# Nanobody mutations against an Lrp/AsnC family regulator

The target is an Lrp/AsnC family transcriptional regulator from a Candidatus Bathyarchaeota archaeon.

Target sequence: MTYGCVLINVSNGKVAQVLEKVKKIDGVIDAFECFGRFDIVVLIQTSDISELAMLTAEINSIDGVDKTETLVAS

Starting nanobody, numbered sequentially along its chain: QVQLVESGGGMVQPGGSLRLSCAASGFSISDYIMSWVRRAPGKGPEWVSTIMDRPDTTNYADSVKGRFTISRDNAKNTLYLQMNSLKPEDTALYYCAAISLTYYSFHWGQGTQVTVSS

Folding the sequences together gives this model.
């Protein structure tokens, strides 16, 4: 089991749209709006790191996503 | 060494209460978004509650609203989950998670078991 977190910056006005899309992805536990350097935090559980990388790529492809950072639980 | 250690789980009857603790070491929780996530037997993880690093913002899953209260004590470096009016559906392994947008770090605990049996 791999636990991950994807931090997302979104284009102006796109937070709600991106948030709803990420919540529908298999492996996403939940996602929520945040303040500071990022706009959205996504909590993820996958079977391995390769699957987490594929989910990150899927999130990066969403219209309105400007930048992501992926964190693996230590 | 960074660590999150959950405790306070146990066996309770429906309608009972438990308070879970998550003690952090190796970092200060005051700068962290803190969450509780649970995993019921044979099921995937389910988000329960989050307290933002700004102290006046808490959120709960609909299934626990009005029954569970998340809180933190930064001086003790400990996150809490007060669970009241427990139901058999609340039976799960409960994990705490810590996310820093400042340090780009993510920590996950080992979990504490809660069993609500009727």
């Amino acid at each position: 089991m791999t636990y991950g977190c994807v931090l997302i910056n979104v284009s102006n006005g796109k937070v709600a749209q991106v948030l709803e899309k990420v919540k529908k992805i298999d492996g996403v536990i939940d996602a929520f709006e945040c303040f500071g350097r990022f706009d959205i935090v996504v909590l993820i559980q996958t079977s391995d790191i390769s699957e987490l990388a594929m989910l990150t790529a899927e999130i990066n492809s969403i219209d309105g996503v400007d930048k992501t950072e992926t964190l693996v639980a230590s | 060494q960074v660590q999150l250690v959950e405790s306070g789980g146990g066996m309770v009857q429906p309608g009972g209460s438990l308070r879970l603790s998550c003690a952090a070491s190796g970092f200060s929780i005051s700068d962290y978004i803190m969450s509780w996530v649970r995993r019921a037997p044979g099921k995937g993880p389910e988000w329960v509650s989050t307290i933002m690093d700004r102290p006046d913002t808490t959120n709960y899953a609909d299934s626990v609203k009005g029954r569970f209260t998340i809180s933190r004590d930064n001086a003790k470096n400990t996150l809490y989950l007060q669970m009241n009016s427990l139901k058999p559906e609340d039976t799960a392994l409960y994990y705490c998670a810590a996310i820093s947008l400042t340090y780009y770090s993510f920590h996950w605990g080992q979990g504490t078991q809660v069993t609500v049996s009727s």

All structures and binding effects here are computed predictions, not laboratory measurements.

## CDR3 and the target's strands

Q: What is the predicted outcome of F106S in the starting design?

A: Greatly impaired binding. The binder's Phe106 lies against target Tyr3, Gly4, Cys5, Leu43, Leu71 and Ala73, with a backbone-to-backbone hydrogen bond to Ser74. Serine yields no reliable pose, probably because it cannot fill this largely nonpolar site. The start remains the working design.

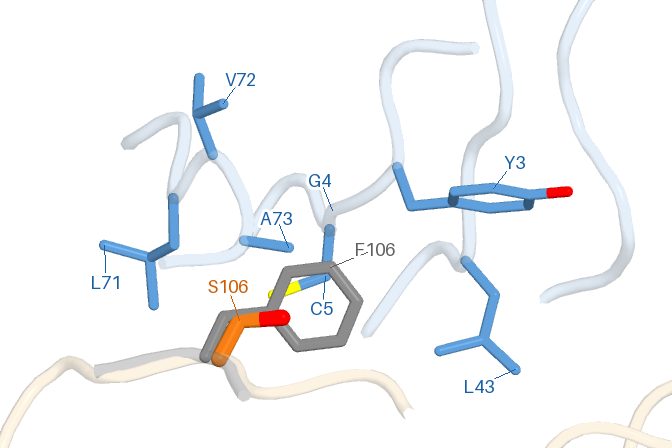
F106S beside target Tyr3, Cys5, Leu43 and Leu71, with the old side chain gray, the new one orange and target residues blue. The close-ups each come from a single predicted structure, whose polar contacts are dashed; the text goes by what most predictions agree on, which may be fewer bonds.

Q: Which is predicted to bind more tightly, I99Y with H107N or the working design?

A: The working design, by far. Its Ile99 touches target Cys5, Val41 and Leu43, and its His107 hydrogen-bonds to target Ser74. The variant cannot be placed confidently. Tyrosine may crowd the strands, but either mutation could be responsible.

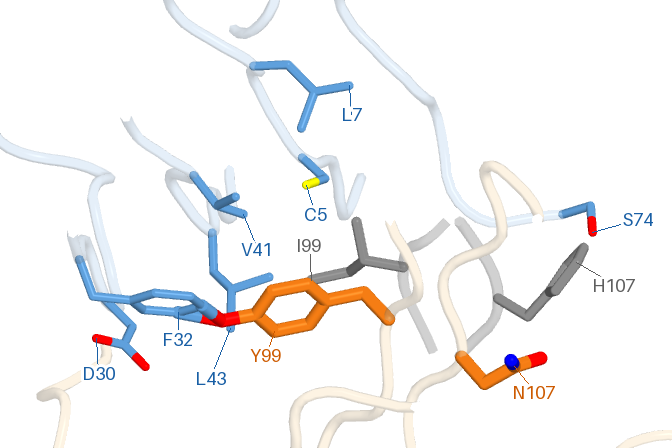
I99Y and H107N with target Cys5, Val41, Leu43 and Ser74.

Q: What is the expected consequence of I99Y with Y104D?

A: Reduced binding. Binder Tyr99 still meets target Cys5 and Leu43 but misses Val41. Binder Tyr104 lay against target Leu7 and Phe38 and hydrogen-bonded to Arg37, whereas aspartate only grazes Leu71. Lost nonpolar packing is a plausible cause.

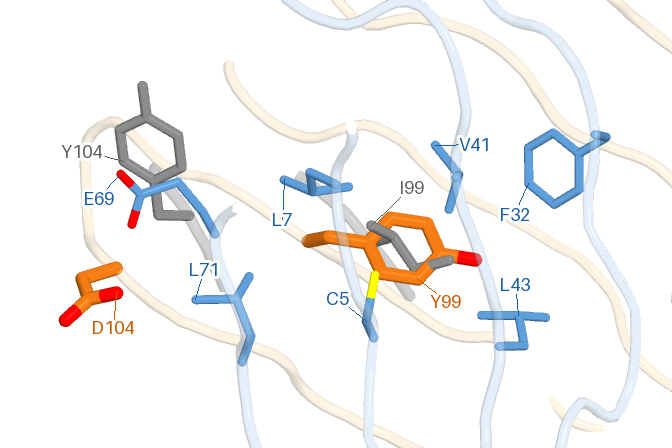
I99Y and Y104D with target Cys5, Leu7, Leu43 and Leu71.

Q: How does I99V with L101E fare?

A: Predicted binding improves. Binder Val99 retains only the contact with target Cys5. At binder position 101, leucine's packing on target Leu7 and Cys34 gives way to glutamate touching Gly36 and hydrogen-bonding to the backbone of Arg37 and Phe38. A carboxylate suits a loop's backbone amides, which may explain the gain, though neither mutation is tested alone. Both enter the working design.

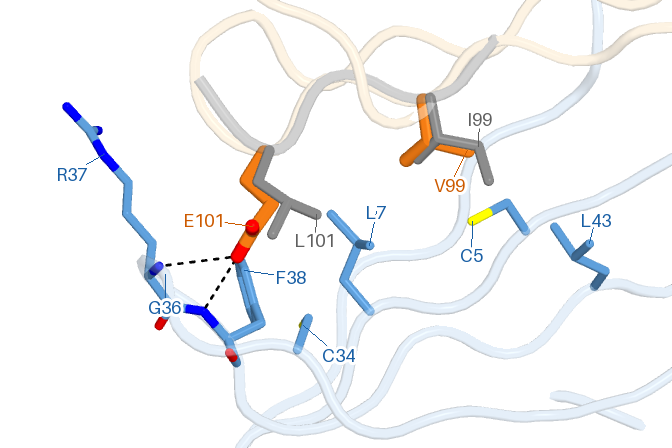
L101E and I99V with target Cys5, Gly36, Arg37 and Phe38.

Q: Does Y104M with F106L or the working design bind more tightly in the model?

A: The working design, by a wide margin. The mutations remove binder Tyr104's ring from target Leu7 and Phe38, and binder Phe106's ring from the strands. No dependable pose emerges, suggesting that hydrophobic character alone is insufficient at one or both positions.

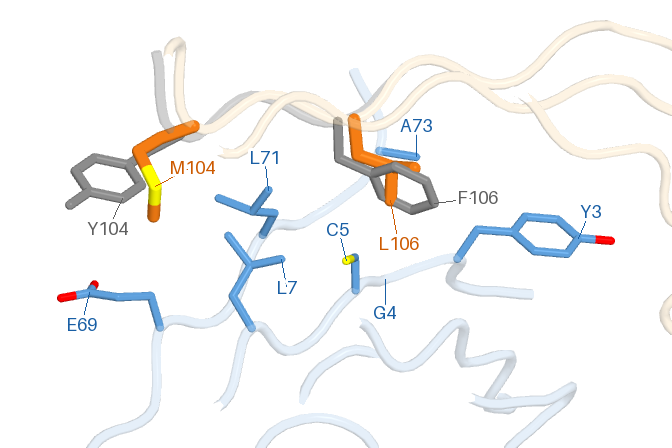
F106L and Y104M with target Tyr3, Cys5, Leu7 and Leu71.

Q: What does S35F with F106N do to computed binding?

A: It reduces it sharply. Binder Ser35 only brushes target Phe32 and Leu43, while binder Phe106 is extensively packed. The variant has no confident placement, and putting a polar amide in the nonpolar site is a likely liability.

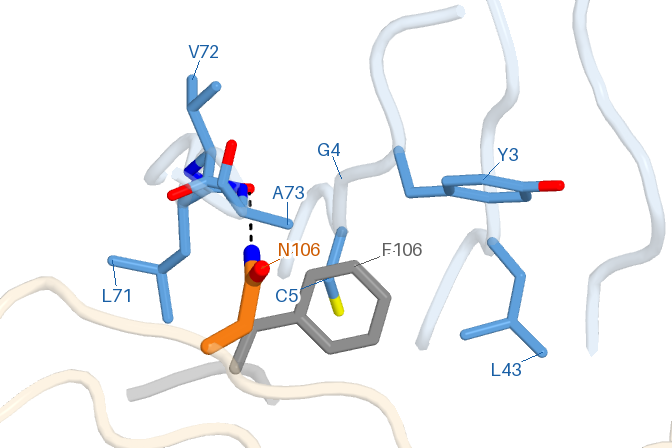
F106N with target Tyr3, Cys5, Leu43 and Leu71.

Q: What is the predicted outcome of V99G with T102I?

A: Severely impaired binding, with no trustworthy pose. In the working design, Val99 rests on target Cys5 and binder Thr102 hardly reaches target Arg37. Glycine removes a side chain and may loosen CDR3, although the isoleucine could also contribute.

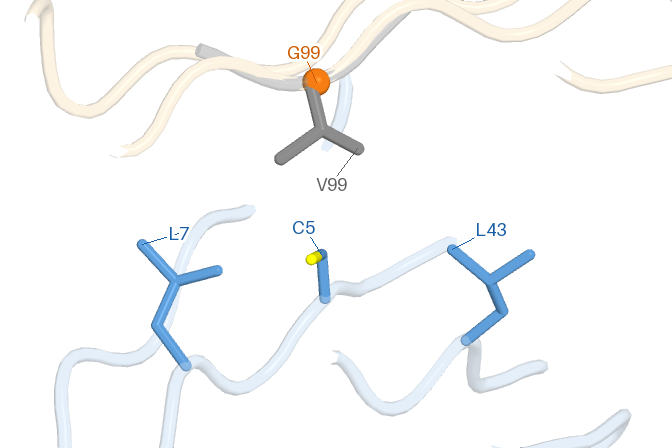
V99G laid onto the earlier design's pose, with target Cys5, Leu7 and Leu43.

## The surface from target Phe32 to Phe38

Q: Which is expected to bind more tightly, T57I or the working design?

A: The T57I design. Thr57 in the binder's CDR2 has no steady partner, but isoleucine packs against target Phe35, and binder Phe106 also gains target Val72. A larger, nonpolar side chain plausibly covers the loop's aromatic ring better. T57I is carried forward.

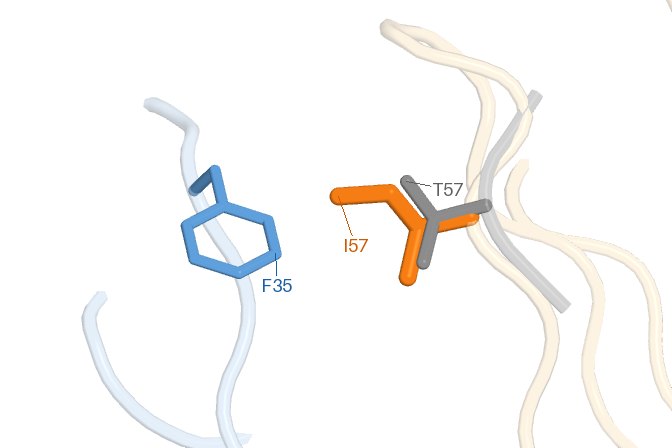
T57I with target Phe35.

Q: What is the modelled consequence of T50W with Y104I?

A: Much weaker binding. Binder Trp50 meets target Phe32, as threonine did, while binder Ile104 keeps target Phe38 but trades Leu7 for Leu71. Binder Met52 and Phe106 lose target Phe32 and Val72, respectively. The bulky tryptophan may displace its neighbours without adding a partner.

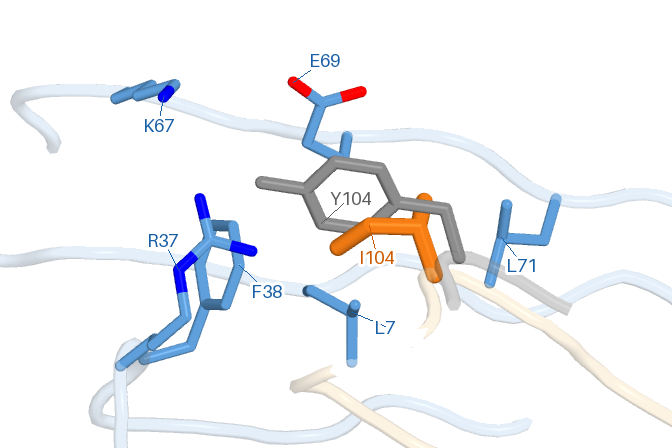
Y104I with target Leu7, Phe38 and Leu71.

Q: How does T50Y with E101V fare?

A: Predicted binding is greatly impaired. Binder Tyr50 simply maintains the contact with target Phe32. Binder Val101 touches target Leu7 but gives up glutamate's packing on Gly36 and Phe38 and its hydrogen bonds to the loop backbone. A hydrocarbon side chain cannot replace those bonds, which probably contributes.

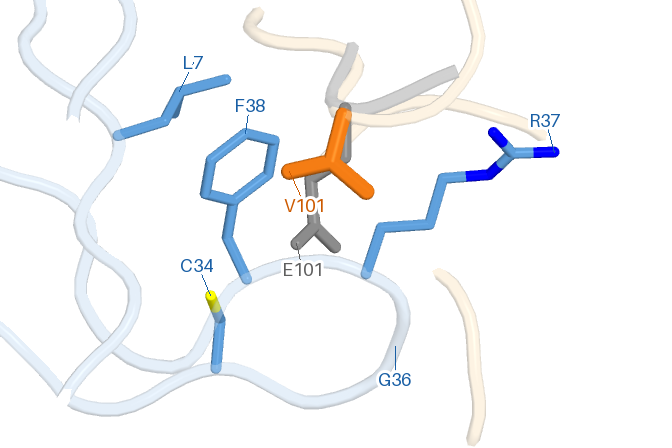
E101V with target Leu7, Gly36, Arg37 and Phe38.

Q: Which is predicted to hold the target better, I33L with Y104I or the working design?

A: The working design, by a long way. Binder residue 33 shifts from target Phe32 to Val41, and binder Ile104 again exchanges target Leu7 for Leu71. Binder Trp47 and Thr102 gain contacts, but binder Arg39 loses its hydrogen bond to target Gln45, and binder Phe106 leaves target Val72. These mixed changes offer no clear cause.

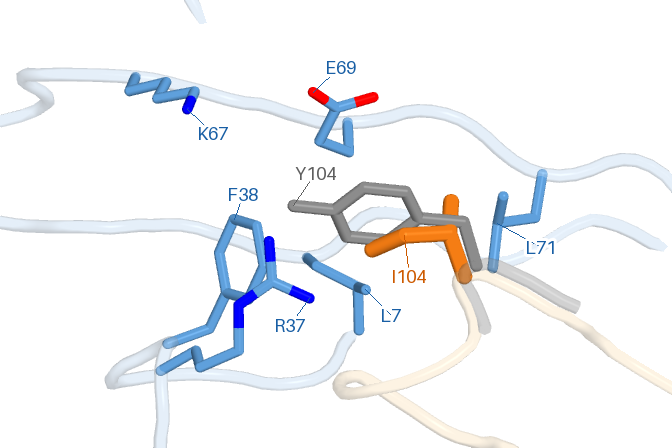
Y104I with target Leu7, Arg37, Phe38 and Leu71.

## The CDRs across the strands and adjoining loop

Q: What does M52L with F106S do to expected binding?

A: It lowers it steeply. Binder Leu52 keeps target Phe32 and swaps Cys34 for Phe35. Binder Ser106 preserves the backbone bond to target Ser74 but packs only against Leu71, and nearby contacts rearrange. Together with F106S alone, this suggests that the backbone bond cannot compensate for the missing ring.

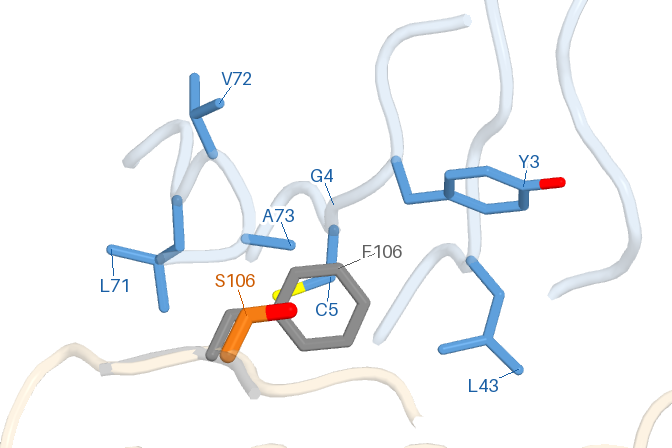
F106S with target Tyr3, Cys5, Leu71 and Ala73.

Q: What is the predicted outcome of S100W?

A: Strongly impaired binding. Binder Ser100 only skims target Leu7 and Leu71, and tryptophan leaves the complex without a reliable pose. Light contact need not mean spare room, and the indole probably crowds the interface or distorts CDR3.

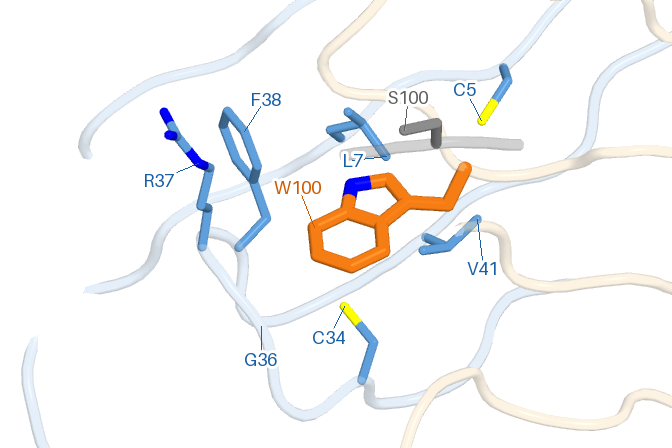
S100W laid onto the earlier design's pose, with target Leu7, Cys34 and Phe38.

Q: Does I57V with F106K or the working design bind more tightly in the model?

A: The working design, by far. Valine shortens the side chain that reaches target Phe35, and lysine puts a charge where the binder's ring met target Leu43 and Leu71. The variant cannot be placed confidently, and the lysine seems the likelier cause.

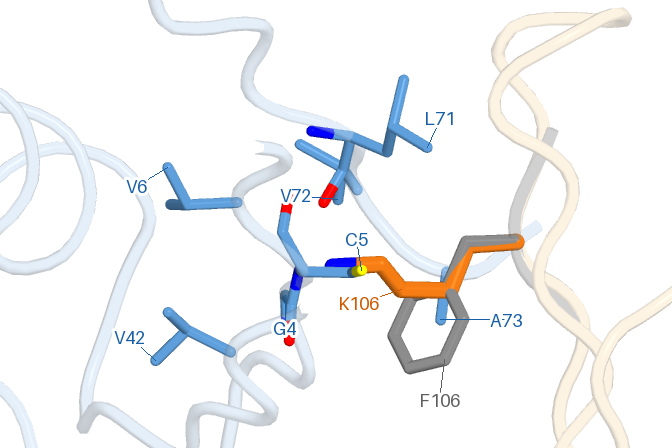
F106K laid onto the earlier design's pose, with target Gly4, Cys5, Leu71 and Ala73.

Q: What is the expected consequence of S35F with Y104L?

A: Enhanced binding. Where serine made only glancing contact, binder Phe35 packs against target Phe32, Val41 and Leu43. Target Phe32 loses binder Ile33, Thr50 and Met52 but gains binder Trp47. Binder Leu104 keeps target Phe38 and exchanges Leu7 for Glu69. Binder Glu101 adds target Cys34, and binder Thr102 gains a backbone hydrogen bond to target Arg37.

The new ring plausibly fills a nonpolar gap, though its effect is not isolated. The result also suggests that F106N drove the earlier loss alongside S35F. S35F and Y104L both join the working design.

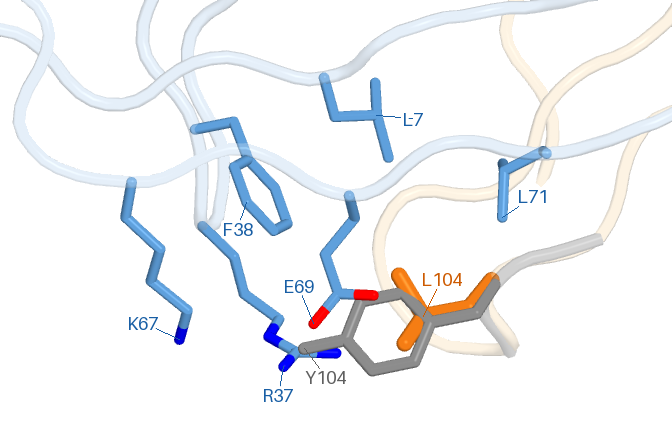
Y104L with target Leu7, Phe38 and Glu69.

Q: How does F106V fare?

A: Predicted binding is greatly impaired. Binder Val106 touches target Gly4, Cys5, Leu71, Val72 and Ala73, but loses Tyr3, Leu43 and the backbone bond to Ser74. Valine appears too short to span the site, and a new contact between binder Trp108 and target Ala73 does not compensate.

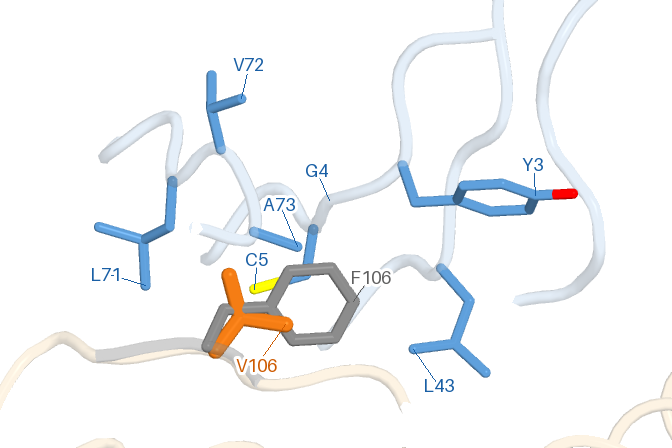
F106V with target Tyr3, Cys5, Leu43 and Val72.

Q: Which is predicted to bind more tightly, I57W with S105F or the working design?

A: The working design, by a large margin. Binder Trp57 still lies on target Phe35, and binder Phe105 grazes target Leu71 just as serine did. Target Cys34 passes from binder Glu101 to Met52, and binder Pro55 gains target Phe35. The contacts do not explain so large a drop.

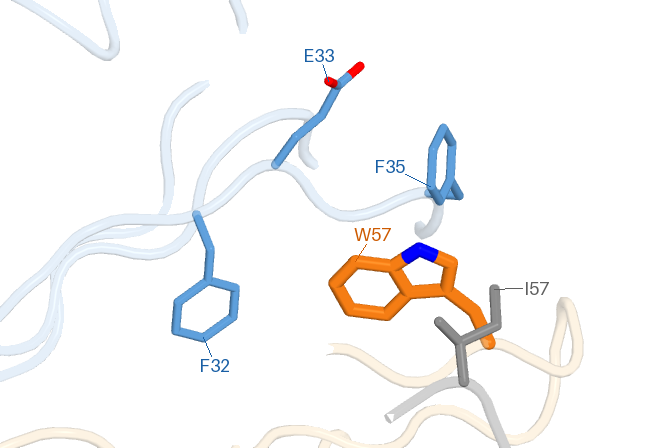
I57W with target Phe32, Glu33 and Phe35.

Q: What do the binder mutations F35W and F106I together do to computed binding?

A: They reduce it sharply, and the nanobody adopts a different pose. Binder residue 35 leaves target Phe32, Val41 and Leu43 for Ser50, Ala53 and Met54. Binder Ile106 moves to target Leu52, Ala53, Thr70 and Val72, bonding to the backbone of Thr70 instead of Ser74. One or both new shapes presumably fit the original site poorly.

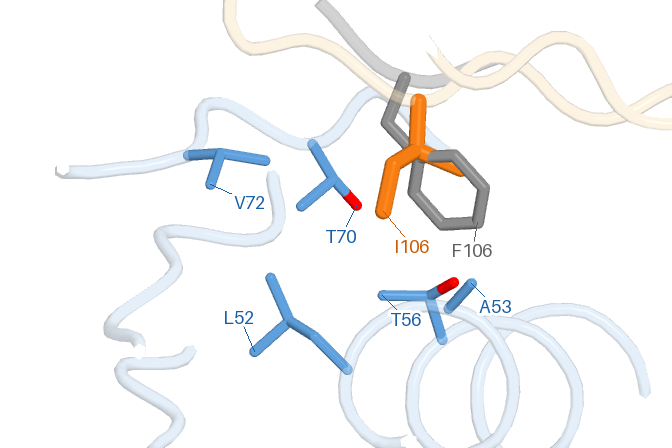
F106I with the old binder laid onto the new pose, beside target Leu52, Ala53, Thr70 and Val72.

## The whole interface

The best design carries S35F, T57I, I99V, L101E and Y104L. It has a confidently modelled interface and is predicted to bind far better than the start.

Final sequence: QVQLVESGGGMVQPGGSLRLSCAASGFSISDYIMFWVRRAPGKGPEWVSTIMDRPDITNYADSVKGRFTISRDNAKNTLYLQMNSLKPEDTALYYCAAVSETYLSFHWGQGTQVTVSS

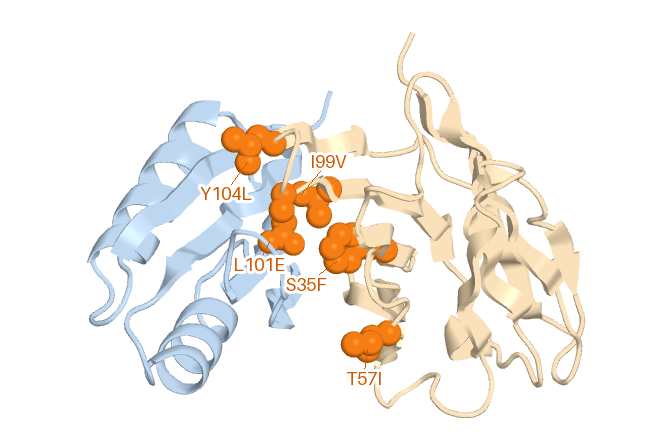
The final complex, with the target pale blue, the binder pale orange and side chains that differ from the start as orange spheres.

The predictions favor phenylalanine at binder position 106, spanning the strands from target Tyr3 and Leu43 to Leu71. Every design replacing it fares far worse. They also favor isoleucine at binder position 57, against target Phe35. On the evidence of paired mutations, they favor binder Phe35 over target Phe32, Val41 and Leu43, and binder Glu101 at the backbone of target Arg37 and Phe38, with the moderately sized, nonpolar Val99 and Leu104 alongside in CDR3. Binder Arg39, Pro45, Trp47 and Trp108 supply framework contacts that remain untested, while binder Thr102 and His107 add hydrogen bonds.

The predictions argue against tryptophan at binder position 100. Less directly, since these mutations come in pairs, they disfavor large rings at binder positions 50, 57, 99 and 105, glycine at 99, valine at 101, and aspartate or isoleucine at 104.